Biochemist: The starting design is a 68-residue minibinder: GKKIKEPLLLPIFKKNGNVKTTEVLIENITEETLKKYKKEQSKYFDNDPELKKQFEKMIDKMIEFVKQ

Its target is the 2Fe-2S ferredoxin-type domain of Arabidopsis thaliana aldehyde oxidase 4: DDLVFAVNGEKFEVLSVNPSTTLLEFLRSNTCFKSVKLSCGEGGCGACIVILSKYDPVLDQVEEYSINSCLTLLCSLNGCSITTSDGL

Folding the sequences together gives this model.
């Protein structure tokens, strides 16, 4: 199974994603997203907050959420878009 | 329940095993909801004890976050 999502407008396809892999770990592995800090790693500091854009087919509109990347499983993001502070 | 400023996204793994995670639980996420989710979803990893352990550890972090 492959996972398809976007970060700051760039599309990513990830094959065989580990269900325990966090969004923060993914962002750190792709070093171009430097503004997302690993200082917390445990969800409490606010420094790893990103914006999630997710289409809601019931409402037929895109919903935006502020989410904590260190508490977000990458496998939850199929079809979603992520915006970090680098992409503002 | 507590109001969560940063919603948690909980992927639902289907028994047929061929679905990318498309279902997300955001509403009413509490310690009880996460414990039930952990119990029900961990069995998809029974054949990979290391992955099961990693998955359960991540859910435990979410539980601690919600308890704050």

How does the binder sit?

Structural biologist: All structures and outcomes here are computed predictions, untested by experiment. The binder's first strand lays L9 against target L52, and P11 against target L73, C75 and S76. Its second helix gathers F55, M58 and M62 around target L73, while its F13, F45 and L51 meet target P19.

Biochemist: What does L9->I/T21->E/E40->K/E56->I do?

Structural biologist: The predicted effect is positive, so this variant becomes the parent, the design that new mutations build on. Binder I9 keeps target L52 and adds I67, plausibly covering that hydrophobic patch better. Binder position 21 loses target S76, and helix positions 40 and 56 stay off the interface. No mutation can take sole credit.

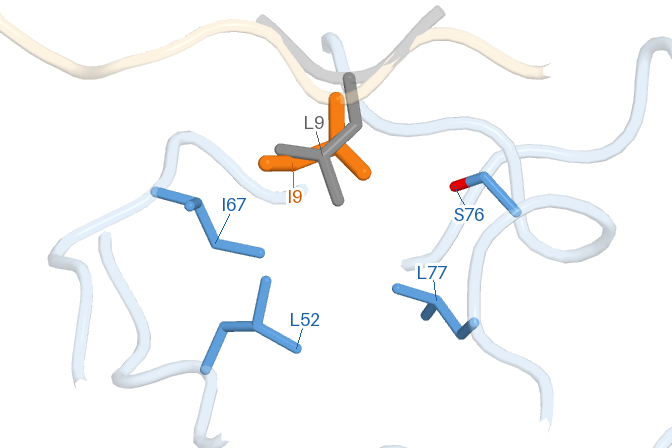
Binder L9->I near target L52 and I67, with the old side chain gray, the new one orange and target residues blue. Each close-up shows one of several predicted models, with close polar atoms joined by dashes; the description keeps to bonds found in a majority of the models.

Biochemist: And I4->M/E6->Y/P7->G/T22->L?

Structural biologist: It is predicted to weaken binding greatly. In the binder's opening loop, M4 reaches target I51 and E64 to S66, Y6 hydrogen-bonds to target N68, and G7 to target S66. But L22, on the second strand, loses threonine's hydrogen bond to the target S76 backbone, and binder I9 leaves target L52 and I67. Those losses may outweigh the gains.

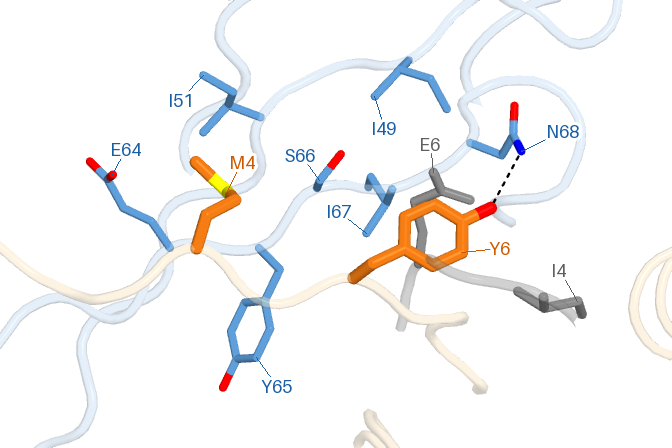
Binder E6->Y/I4->M near target I51, S66 and N68.

Biochemist: What about E6->L/P7->G/V19->I?

Structural biologist: The predicted effect is strongly negative. Binder G7 bonds to target S66 and binder I19 adds target V17, but L6 only grazes target S66, where glutamate also met I49 and I67. Binder I9 again loses target L52 and I67, suggesting a poorly seated strand.

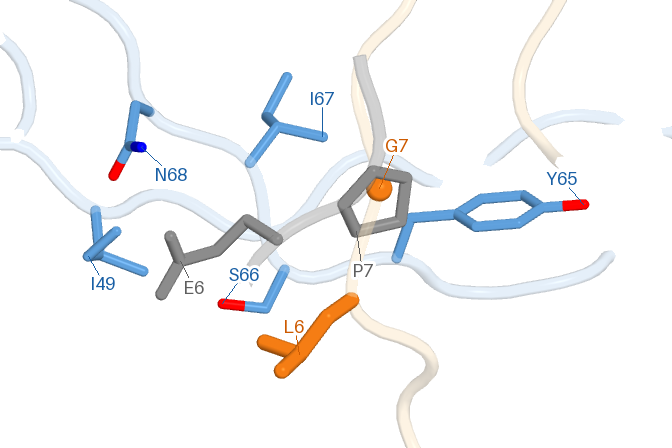
Binder E6->L/P7->G near target I49, S66 and I67.

Biochemist: How does P7->G/F65->Y fare?

Structural biologist: It is predicted to strengthen binding and becomes the parent. Binder P7 rested on target Y65; glycine has the backbone NH that proline lacks, and now binder G7 and K5 both form backbone hydrogen bonds with target S66, while E6 loses its contacts. Binder Y65 meets target G43, G44 and L71, as phenylalanine did. The backbone pairing may help, although G7 also appears in both preceding setbacks.

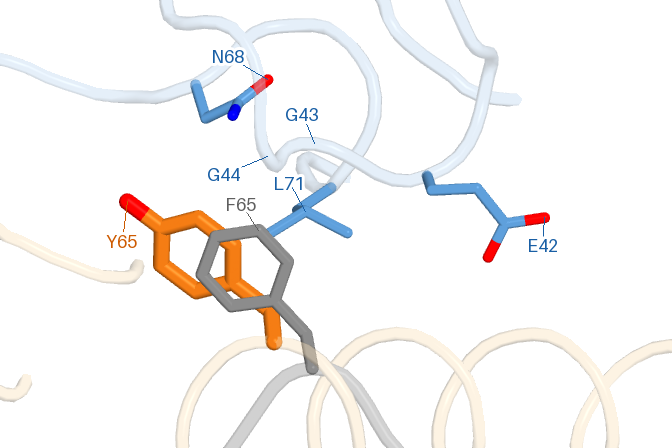
Binder F65->Y near target G43, G44 and L71.

Biochemist: What happens with L8->I/K36->Y/K39->E/I59->A?

Structural biologist: Here the predicted effect is negative. Binder position 8 loses target L71, while 36 and 39 remain off the interface. Binder I59 only brushed target L73, yet with alanine there, binder F55 and M62 lose L73 too. The larger side chain may support those helix neighbors.

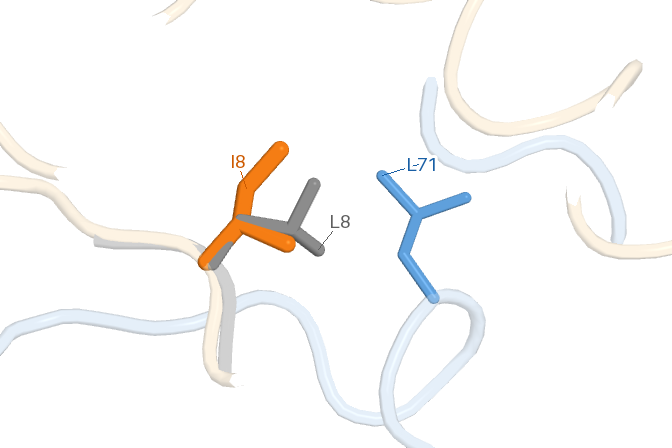
Binder L8->I near target L71.

Biochemist: And L8->I/I9->P/I26->S?

Structural biologist: This variant is predicted to strengthen binding, and all three mutations carry forward. Binder P9 keeps target L52 and trades K54, S76 and L77 for I67 and T72; its rigid ring may suit that spot. Binder S26 retains the loop's contact with target Y65. Binder I8 again loses target L71, so that loss appears tolerable.

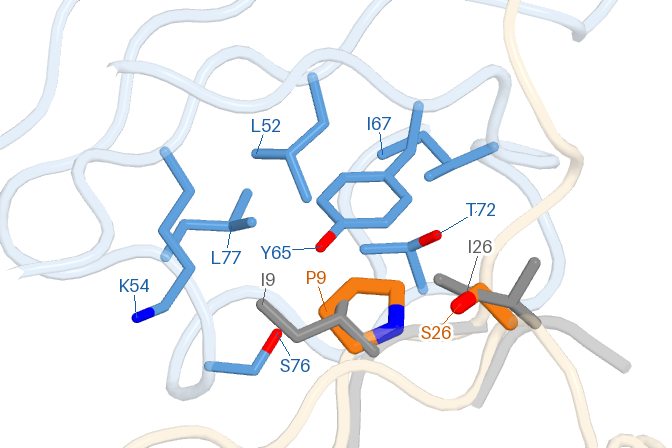
Binder I9->P/I26->S near target L52, Y65, I67 and T72.

Biochemist: What comes of G7->P/P9->S/T22->L?

Structural biologist: A large negative predicted effect, with no reliable placement of the binder. From the parent's contacts, I infer that it sacrifices G7's backbone bond to target S66, P9's fit against target L52 and I67, and T22's bond to target S76.

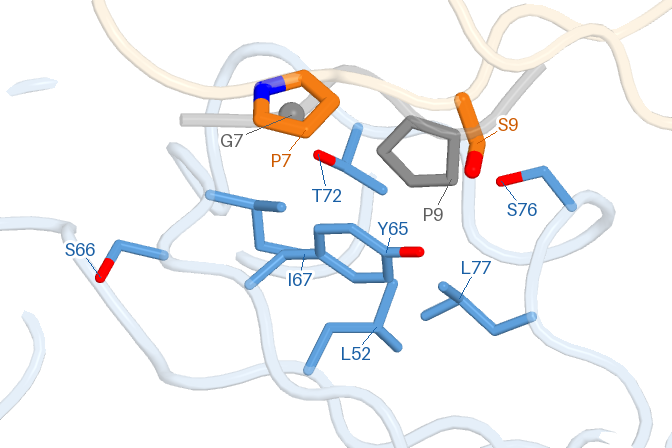
Binder P9->S/G7->P near target L52, S66 and I67.

Biochemist: How about I4->L/P9->A/L51->K?

Structural biologist: Binding is predicted to weaken sharply. Binder A9 gains backbone hydrogen bonds to target T72, L73 and S76, but gives up proline's nonpolar contacts with L52 and I67. Binder L4 loses target Y65 and S66, and K51 brings a charge beside target P19. Poorer hydrophobic packing may be responsible.

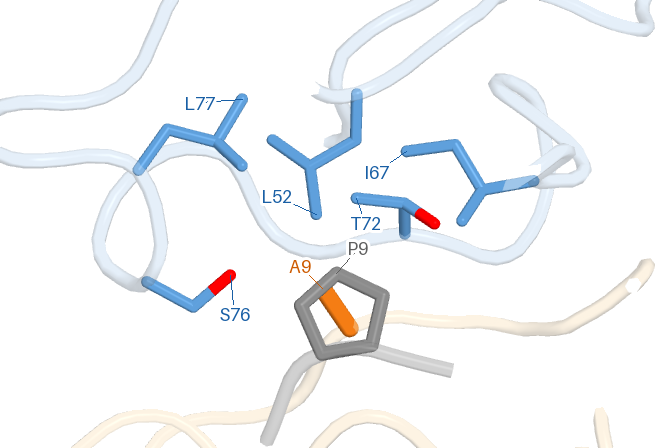
Binder P9->A near target L52, I67 and T72.

Biochemist: What does V24->E/M58->Y do?

Structural biologist: Its predicted effect is strongly negative, and the binder's position becomes uncertain. In the parent, V24 lies against target K54 and Y65, and M58 against target T22 and L73. A charge at the first site or a bulky ring at the second may fit badly.

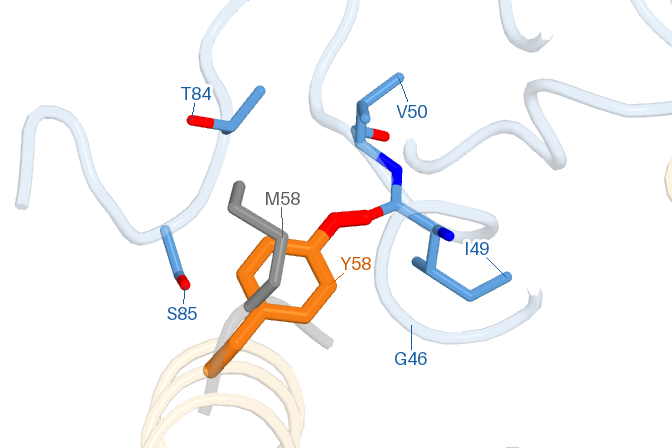
Binder M58->Y, with the old binder laid onto the new pose and target G46, I49 and T84 drawn.

Biochemist: And I4->Y/E6->Y/T22->I/Y65->L?

Structural biologist: It is predicted to weaken binding greatly, although binder Y4 adds target I51 and binder Y6 hydrogen-bonds to target N68. Binder I22 still touches target K54 and S76 but has no hydroxyl for the hydrogen bond, and binder L65 loses target G43. Either loss could matter.

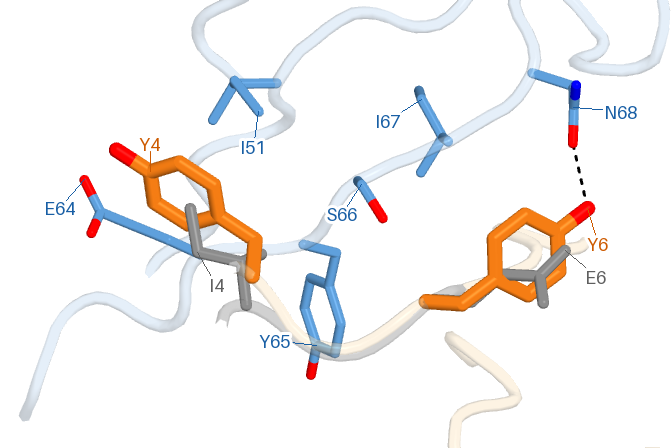
Binder I4->Y/E6->Y near target I51, S66 and N68.

Biochemist: What about I4->Y/K5->P/Y37->M/I56->E?

Structural biologist: The predicted effect is strongly negative, leaving no dependable pose. The parent's I4 lies along target E64 to S66, and its K5 pairs with the S66 backbone, which proline could disrupt. Binder Y37 and I56 have no lasting target contacts to lose.

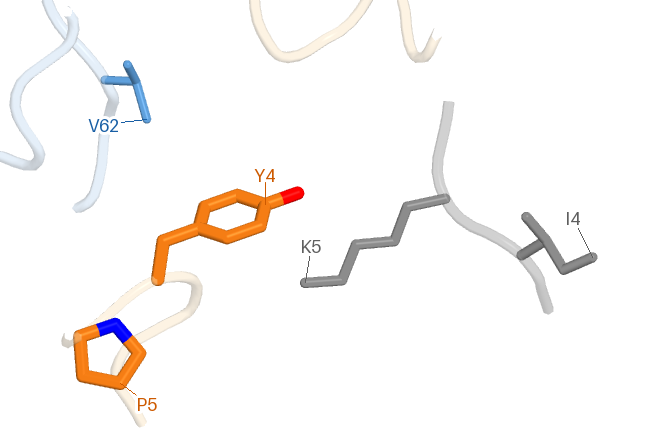
Binder I4->Y/K5->P, with the old binder laid onto the new pose and target V62 drawn.

Biochemist: How does E6->L/Y65->L compare with the parent?

Structural biologist: Binding is predicted to weaken. Binder position 6 only skims target S66 either way. Binder L65 keeps target L71 but loses G43, and binder M58 leaves target T22 and L73. An aromatic ring may lie better over the glycine and steady the helix.

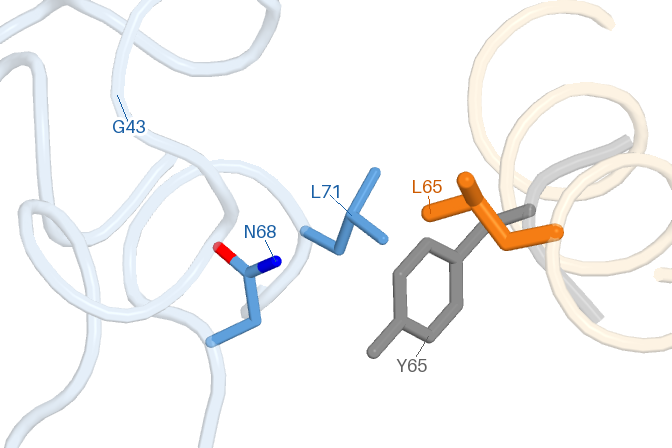
Binder Y65->L near target G43 and L71.

Biochemist: And T22->D/L51->Q/K61->E?

Structural biologist: That has a large negative predicted effect, and the new contacts are too uncertain to read. Aspartate removes the binder hydroxyl that probably bonds to target S76, glutamine puts a polar group where leucine met target P19, and glutamate reverses a charge near target L71. Any could contribute.

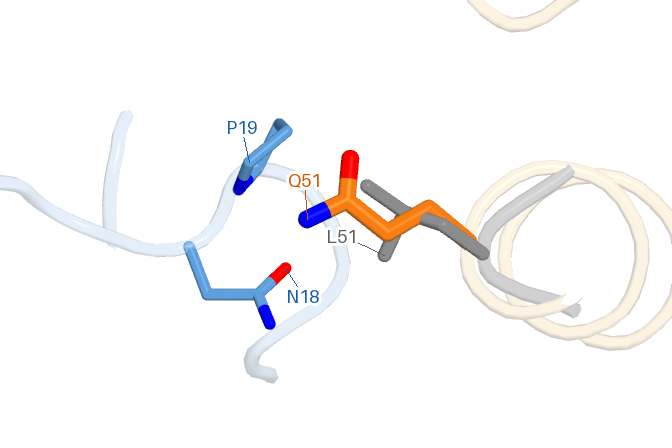
Binder L51->Q, with the old binder laid onto the new pose and target N18 and P19 drawn.

Biochemist: What happens with K5->H/F13->I/K61->D?

Structural biologist: It is predicted to weaken binding severely, with no trustworthy pose. Binder K5 pairs with target S66 through its backbone, which histidine could also do, so that contact offers no explanation. Removing binder F13's ring from target P19, or making binder position 61 acidic, may be the cost.

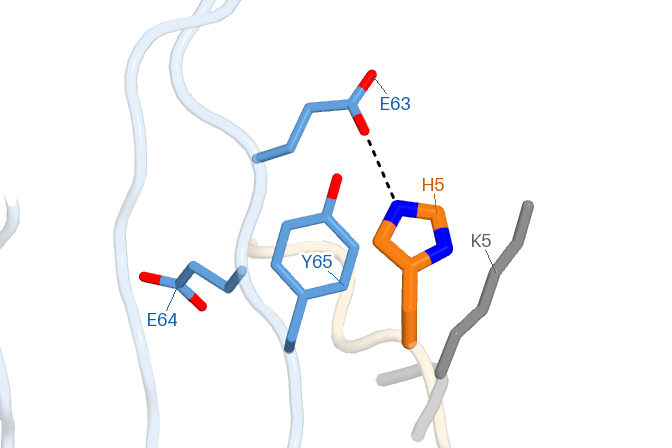
Binder K5->H near target E63, E64 and Y65.

Biochemist: Which design is best overall?

Structural biologist: The one carrying P7->G/L8->I/L9->P/T21->E/I26->S/E40->K/E56->I/F65->Y, a combination predicted to strengthen binding greatly over the start: GKKIKEGIPLPIFKKNGNVKETEVLSENITEETLKKYKKKQSKYFDNDPELKKQFIKMIDKMIEYVKQ

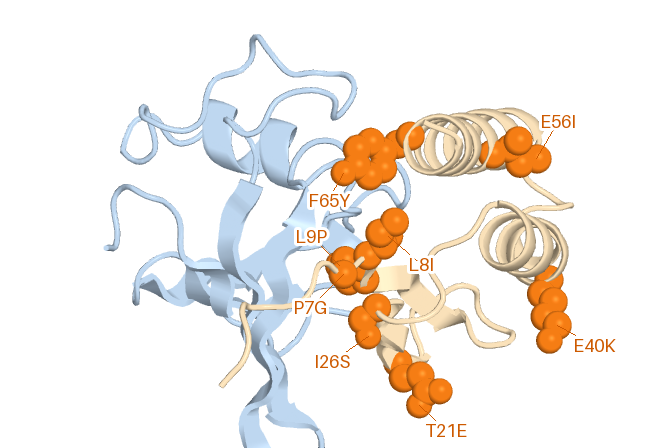
The final complex, with the target pale blue, the binder pale orange and side chains that differ from the start as orange spheres.

Biochemist: So what does this target want from a binder?

Structural biologist: Mutations come in groups, so individual preferences are inferences. The predictions favor a binder loop whose K5 and G7 pair with the target S66 backbone, with I4 alongside. They favor compact nonpolar residues on the strands: P9 against target L52 and I67, P11 against target L73, and V24 against target Y65. Binder T22 supplies a hydroxyl for target S76.

They also favor hydrophobic cover, from binder F13, F45 and L51 over target P19, and binder F55, M58 and M62 over target L73, plus an aromatic ring at binder position 65 for target G43 and L71. In the binder, they argue against replacing I4, E6 or T22, putting polar residues at 51 or acids at 61, and gaining loop contacts at the expense of the strands.